# Side-chain swaps in a nanobody against a PilZ domain-containing protein

The target was a PilZ domain-containing protein from unclassified Candidatus Omnitrophota.

Target sequence: MRTPKRILDRRRSVRIEENLPFRIGHEDYETEARTLNISSHGALCVVDRDIPLMTQLKIGLSIPSGTPPRQKEHTIRLKGVVVRKEEDGVTGKFYIAVYFSNISPKDLKTLQDYVEHRPQP

Starting nanobody, numbered sequentially along the chain: QVQLVESGGGLVQAGDSLRLSCAASGRTSGNYLMGWFRQALGKEREFVAVINWSDGSTYYTDSVKGRFTISRDNAKNTVYLQMNSLKPEDTAVYYCARQADRGRMSPDIEELFPYWGQGTQVTVSS

Co-folded model of the target and the binder:
């Protein structure tokens, strides 16, 4: 059997462990979640709600900008889709992987710059 | 090991239809997403459509809703993308992708979808 190799020039993606608040909206409700890690293409998040796979979420992601004491928040609005879910049966919380399926080029650049500027531990 | 083989790409005119196929080899059955991404020249790879292999539910990116239809044939381990009313903006390399049965919880699409085909070019001229 042959297994063809595939080379993608995207292997430089940066992922950071960051506990960022973000608001998610679906249908008539909004709730807050927190990231466990994030890249320019998606986030791993913890939520208190059972959100089905393939649910499209409206997301407001808050990114700090500047340095103290002038630190401000920028809110990036985007859409994402739940592409993986695991339940923690002990705590009742859910871990979701969200792929960012719609983000403006300007906001994507902002997110990329933020993620790439933060060192990993 | 899972291998994915796409077919059905080509050069067409705006308004035409194409049907892409992706056959998966290997003896994996399970609960995973499988579907299509695309990458236009100079742009980031974007999600197009996926199907949940266990229950058949589907999801489409906004720009293709109503024009593209994803379907599956469980017996052949094959997914199809019917693309109708094609526009020049649909020009891209289309990639078939599949999750692992026991995948990683990660924000990275390459870790979420570890199996990819080589891609098939779709070119839509006006």
């Amino acid at each position: 059997m042959r297994t063809p190799k595939r080379i993608l020039d995207r292997r430089r993606s940066v992922r950071i462990e960051e506990n960022l608040p973000f608001r998610i909206g679906h249908e008539d409700y909004e709730t807050e979640a927190r990231t466990l890690n994030i890249s320019s293409h998606g986030a791993l998040c913890v939520v208190d709600r059972d959100i089905p796979l393939m649910t499209q979420l409206k997301i407001g992601l808050s990114i700090p900008s500047g340095t103290p004491p002038r630190q401000k928040e920028h809110t990036i609005r985007l859409k994402g889709v739940v592409v993986r879910k695991e339940e923690d049966g002990v705590t009742g919380k859910f871990y979701i992987a969200v792929y960012f399926s719609n983000i403006s080029p300007k906001d994507l650049k902002t997110l990329q710059d933020y993620v790439e500027h933060r060192p990993q531990p | 090991q899972v291998q994915l083989v796409e077919s059905g790409g080509g050069l067409v005119q705006a308004g035409d239809s194409l049907r892409l196929s992706c056959a998966a080899s290997g003896r994996t059955s399970g609960n995973y997403l499988m579907g299509w991404f695309r990458q236009a020249l100079g742009k980031e790879r974007e999600f197009v459509a996926v199907i949940n292999w266990s229950d058949g539910s589907t999801y489409y990116t906004d720009s293709v809703k109503g024009r593209f239809t994803i379907s599956r044939d469980n017996a052949k381990n094959t997914v199809y993308l019917q693309m109708n009313s094609l526009k020049p903006e649909d020009t891209a390399v289309y990639y078939c992708a599949r999750q692992a049965d026991r995948g990683r919880m990660s924000p990275d699409i390459e870790e979420l979808f570890p199996y990819w085909g080589q891609g098939t070019q779709v070119t839509v001229s006006s």

All complexes were modeled, so the structures and binding outcomes are predictions rather than measurements.

## Round 1: L33E, A100K, E110M

The binder's Leu33, in CDR1, rested on target Met54 and Val83. In CDR3, the Ala100 backbone hydrogen-bonded to target Arg84, while Glu110 grazed target Leu8 and Arg11.

Predicted affinity was far lower than for the starting design, which was kept. No reliable complex emerged. A charge against hydrophobic residues, or a lysine near Arg84, could have been responsible.

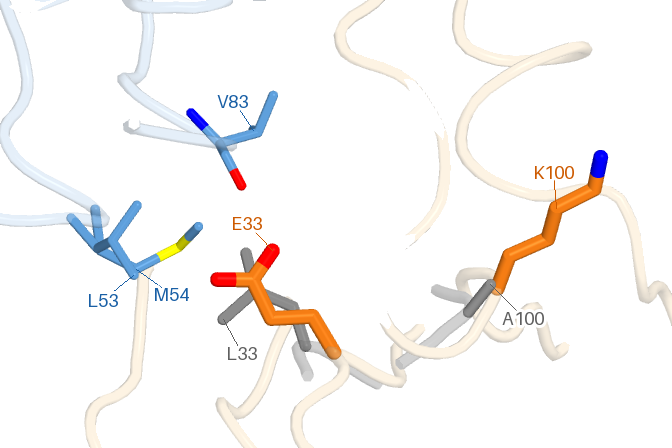
L33E and A100K near target Leu53, Met54 and Val83, with old side chains gray, new ones orange and target residues blue. The close-ups each come from a single predicted structure, whose polar contacts are dashed; the text follows the consensus of the predictions, so the two can differ.

## Round 2: Y59V, P107D, I109K

Tyr59, in CDR2, lay against target Met54, Gln56 and Val81 and hydrogen-bonded to Gln56. In CDR3, Pro107 contacted target Arg15, Asn37 to Ser39, Gly42 and Ala43, and Ile109 touched target Tyr99.

In silico, these swaps raised affinity greatly, giving a new best design. The pose shifted: Val59 retained Met54 and Val81, Asp107 had no lasting contact, and Lys109 only brushed Arg15. Binder Met105 gained a backbone hydrogen bond to target Glu86, while other polar contacts disappeared. CDR3 may have settled better overall, but no single swap could be credited.

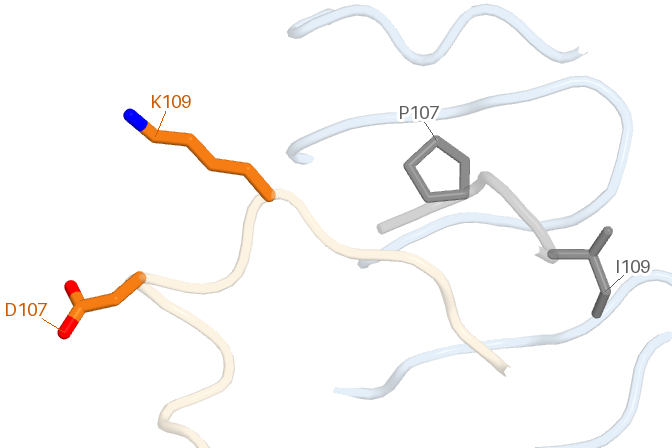
P107D and I109K, with the old binder laid onto the new pose.

## Round 3: V59I, D108K

Val59 touched target Met54 and Val81, and CDR3's Asp108 formed a salt bridge with target Arg84.

The change seemed to hurt predicted binding and was dropped. Ile59 added contact with target Gln56, Lys108 paired with target Glu17 instead, and binder Glu44 lost its hydrogen bond to target Gln112. The new salt bridge may have been a poor substitute for the old.

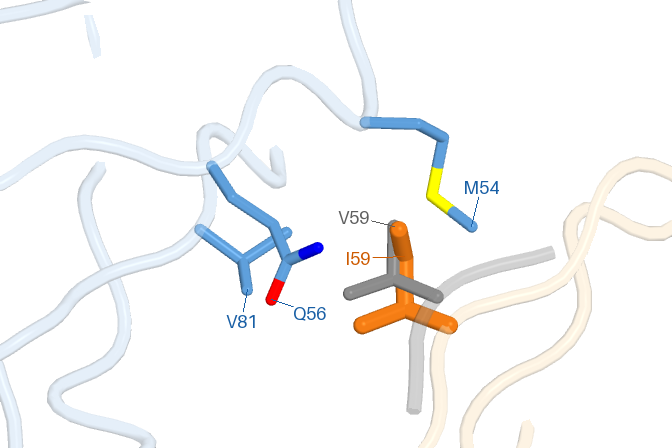
V59I beside target Met54, Gln56 and Val81.

## Round 4: G30S, R104G

Gly30, in CDR1, had no persistent target contact. Arg104, in CDR3, skimmed target Arg84 and Glu86.

This variant had higher predicted affinity and became the best design so far. Both positions stayed peripheral, but framework Asp62 gained contact with target Asn102, and Trp116 left target Arg10. Glycine may have eased the loop's turn or removed repulsion near Arg84, although Ser30 could also have contributed.

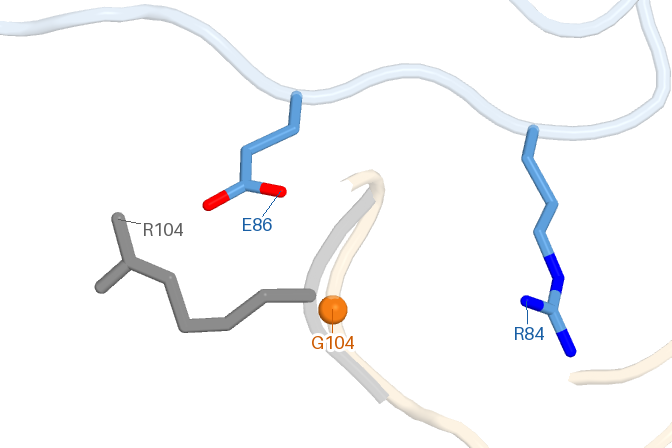
R104G near target Arg84 and Glu86.

## Round 5: L33W, Q99I, M105R

Leu33 sat on target Met54 and Val83, and CDR3's Gln99 hydrogen-bonded to the Val83 backbone. Met105 nestled among target Leu44, Arg84, Glu86, Tyr95, Ile96 and Ala97.

In silico, affinity fell sharply, and the swaps were discarded. The model found no dependable pose. Tryptophan added bulk, isoleucine could not form the side-chain hydrogen bond, and arginine brought charge to a partly hydrophobic pocket. Any of these might have sufficed.

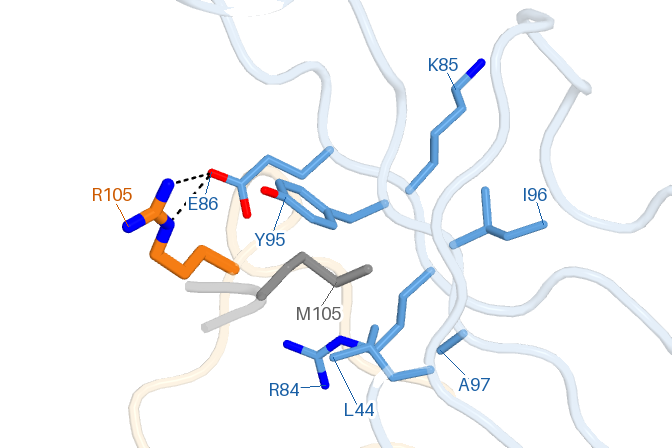
M105R among target Leu44, Arg84 to Glu86 and Tyr95 to Ala97.

## Round 6: D101E, L112S

Within CDR3, Asp101 made no steady contact, whereas Leu112 leaned on target Val83 and Tyr99.

The pair seemed to help predicted binding and was carried forward. Glu101 remained uninvolved, and Ser112 only grazed target Val83, Ala97 and Tyr99. Framework Arg45 gained packing and a hydrogen bond with target His41, though binder Arg102 approached the like-charged target Arg84. A smaller residue at 112 perhaps let the binder reseat, but the local contacts did not explain the gain.

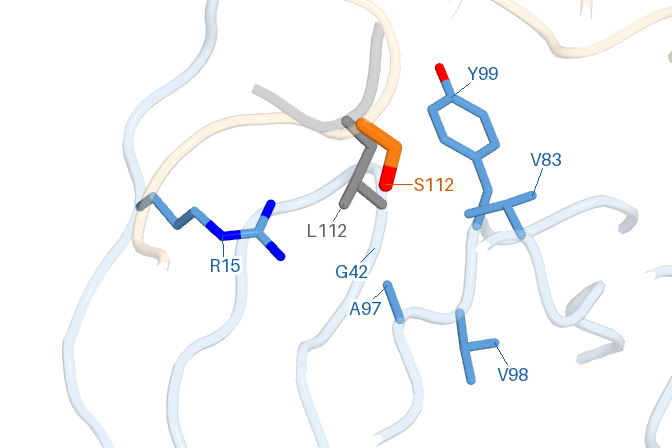
L112S near target Arg15, Val83, Ala97 and Tyr99.

## Round 7: S57G, T58L, M105F

Ser57 and Thr58, in CDR2, lightly touched target Met54. Met105 occupied its pocket between target Leu44, Arg84 to Glu86 and Tyr95 to Ala97.

Predicted affinity was far below that of the best design so far, which stood. No credible complex formed in the model. A rigid ring may not fit where flexible methionine did, though the CDR2 swaps could also have mattered.

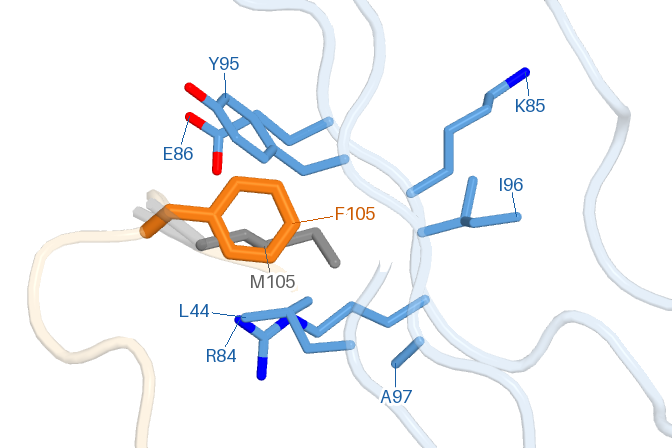
M105F among target Leu44, Arg84 to Glu86 and Tyr95 to Ala97.

## Round 8: V59Y, G104R, M105F

Val59 contacted target Met54, Gln56 and Val81. Gly104 skirted target Arg84 and Glu86, next to Met105 in its pocket.

In silico, the swaps lowered affinity severely and were rejected. The pose was again unreliable. Because the starting design had accommodated Tyr59 and Arg104, suspicion fell on Phe105, although it was never tested alone.

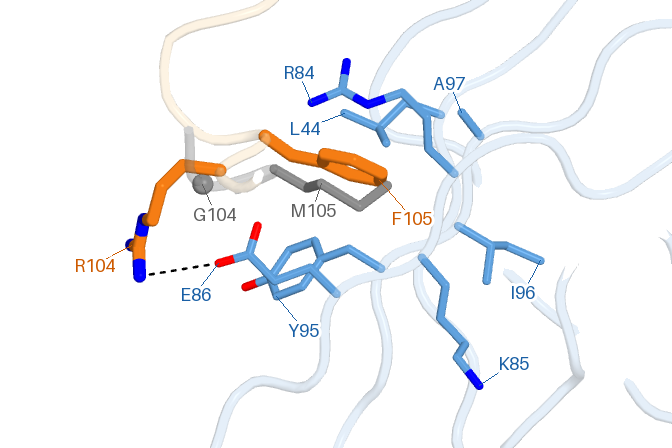
M105F and G104R near target Leu44, Arg84 to Glu86 and Tyr95 to Ala97.

## Round 9: R102K, F113W

In CDR3, Arg102 lay near the positive charge of target Arg84, and Phe113 rested on target Val83 and Tyr99.

The change appeared to hurt computed binding and was not kept. Lys102 hardly touched Arg84, and Trp113 held Tyr99 but lost Val83. Binder Arg45 left target His41, and binder Glu111 lost its hydrogen bond to target Ser39. The larger ring may have disturbed the surrounding fit.

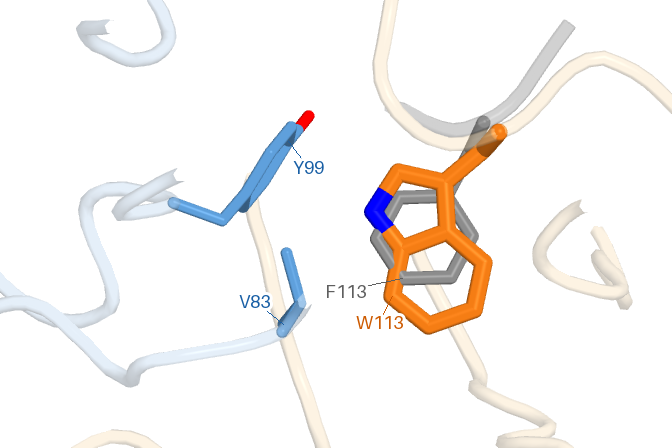
F113W beside target Val83 and Tyr99.

## Round 10: S57F, G104Q

Ser57 made only glancing contact with target Met54, as did Gly104 with target Arg84 and Glu86.

The variant's predicted affinity was far lower, and it was set aside. No trustworthy pose was obtained. Such light contacts did not explain the loss, but either position may have needed a small residue for the best fit.

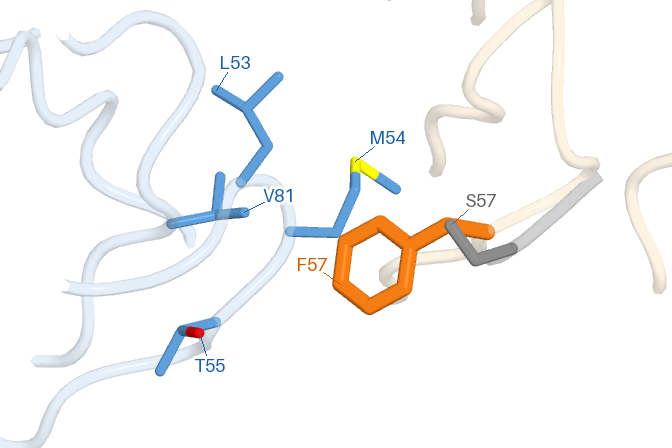
S57F near target Leu53, Met54, Thr55 and Val81, with the variant laid onto the earlier design's pose.

## Round 11: S57T, S112K, P114T

Ser57 grazed target Met54, and Ser112 brushed target Val83, Ala97 and Tyr99. Pro114, in CDR3, just reached target Arg11.

In silico, affinity was essentially unaltered, so the best design so far remained. In a shifted pose, Thr57 still grazed Met54, Thr114 had no steady partner, and Lys112 approached target Arg15. A new salt bridge from binder Glu110 to Arg15 may have offset that repulsion.

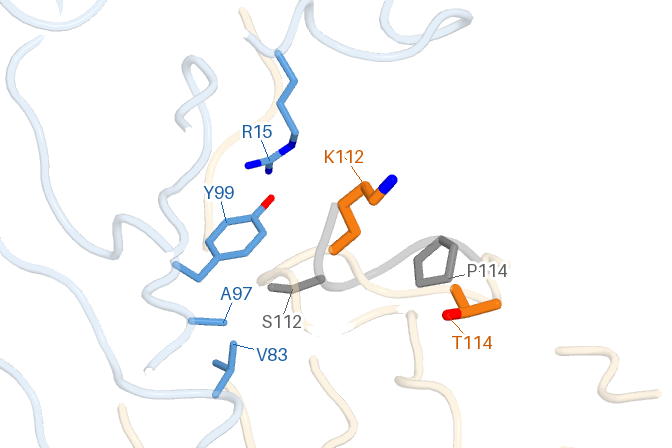
S112K and P114T, with target Arg15, Val83, Ala97 and Tyr99.

## Round 12: Q99M, M105Q

Gln99 hydrogen-bonded to the backbone of target Val83. Met105 filled its pocket and made a backbone hydrogen bond to target Glu86.

The swaps seemed to weaken predicted binding and were abandoned. Met99 only skimmed target Val83 and Arg84, Gln105 scarcely touched Glu86, and binder Gly103 lost its backbone hydrogen bond to Arg84. Exchanging these similarly sized residues probably put polar and hydrophobic groups where neither was suited.

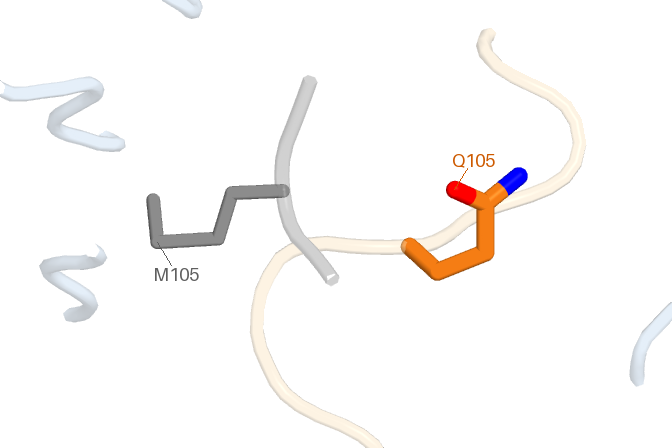
M105Q, with the old binder laid onto the new pose.

## Round 13: V59A, G103Y

Val59 covered target Met54, Gln56 and Val81, while the backbone of CDR3's Gly103 hydrogen-bonded to target Arg84.

Computed affinity was lower than for the best design so far, which was retained. Ala59 reached only Val81, and Tyr103 lost the hydrogen bond and merely grazed target Glu86. New hydrogen bonds from binder Tyr60 and Lys65 to Gln56 apparently did not compensate.

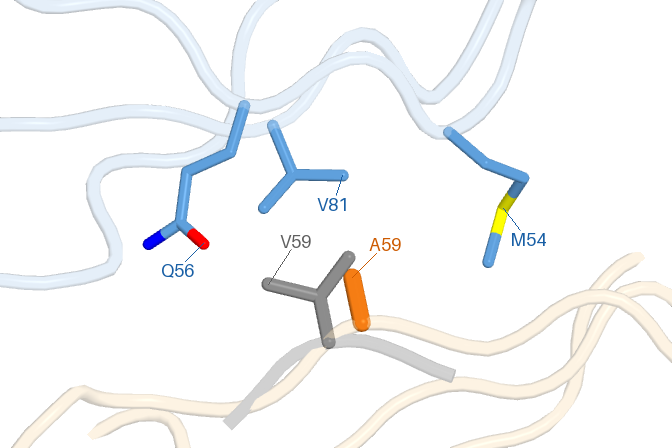
V59A beside target Met54, Gln56 and Val81.

## Round 14: T58S, P114I

Thr58 lay at the fringe of target Met54, and Pro114 at the fringe of target Arg11.

In silico, affinity stayed about the same, and neither swap was adopted. Ser58 kept its light contact, and Ile114 had no stable one. Framework Glu44 gained a salt bridge to Arg11 as Arg45 left target His41, perhaps an even trade.

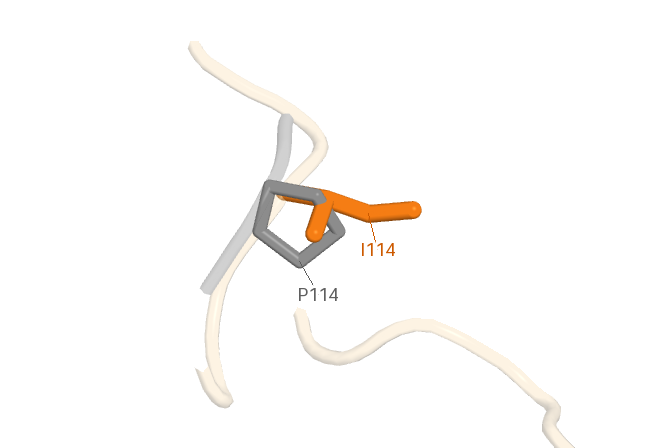
The P114I swap in close-up.

## Round 15: S57Y, E111P

Ser57 brushed target Met54. CDR3's Glu111 hydrogen-bonded to target Ser13 and Ser39 and formed a salt bridge with Arg15.

The change seemed to hurt predicted binding badly and was dropped. The pose moved, with Tyr57 against Met54 and Pro111 touching Arg15 and bonding through its backbone to target Arg84. Losing the carboxylate's polar network was a plausible cause, though an aromatic residue at 57 had also accompanied the loss in round 10.

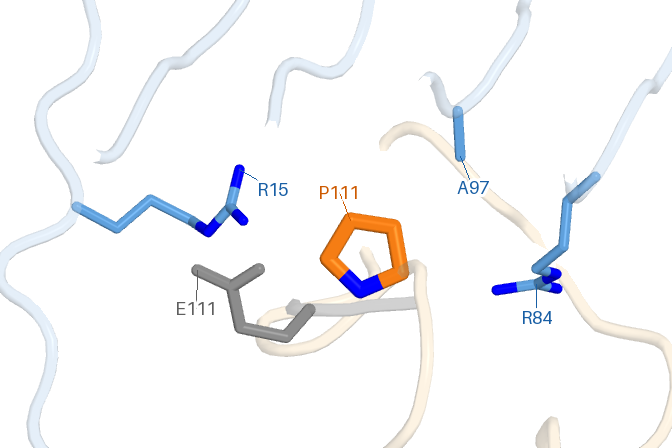
E111P near target Arg15, Arg84 and Ala97, with the old binder laid onto the new pose.

## What the predictions favored

The best design overall came from round 6 and carried G30S, Y59V, D101E, R104G, P107D, I109K and L112S. Its modeled interface was confident, and its predicted affinity was far above that of the start.

Final sequence: QVQLVESGGGLVQAGDSLRLSCAASGRTSSNYLMGWFRQALGKEREFVAVINWSDGSTVYTDSVKGRFTISRDNAKNTVYLQMNSLKPEDTAVYYCARQAERGGMSDDKEESFPYWGQGTQVTVSS

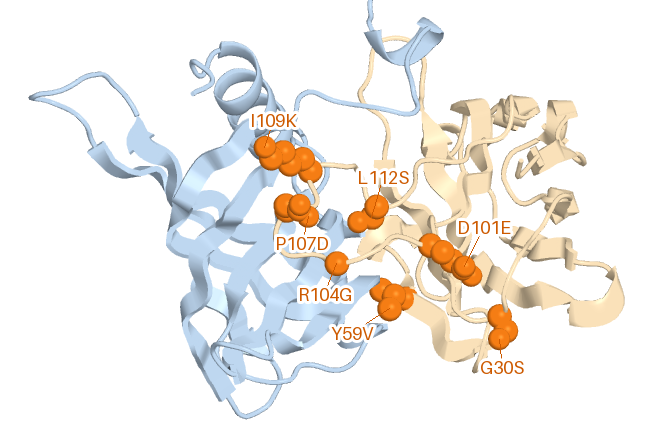
The final complex, with the target pale blue, the binder pale orange and side chains that differ from the start as orange spheres.

Since the swaps came in groups, individual preferences remained inferences. The predictions favored flexible, hydrophobic Met105 in the pocket around target Leu44, Tyr95 and Ala97. They also favored covering target Met54, Val81, Val83 and Tyr99 with the binder's Leu33, Val59, Phe113 and framework Phe37 and Phe47.

Around that core, the preferred design paired binder Glu111 with target Arg15, Asp108 with Arg84, Lys109 with Glu17 and Asp62 with Lys79. Binder Gln99 supplied a hydrogen bond to the target backbone, and glycines at 103 and 104 probably suited the loop beside target Arg84. Binder positions 112 and 114 appeared more tolerant.

The predictions argued against charged, polar or aromatic replacements for Met105, charge or bulk at 33, aromatic residues at 57, enlarging 103, 104 or 113, and removing the acids at 108 and 111.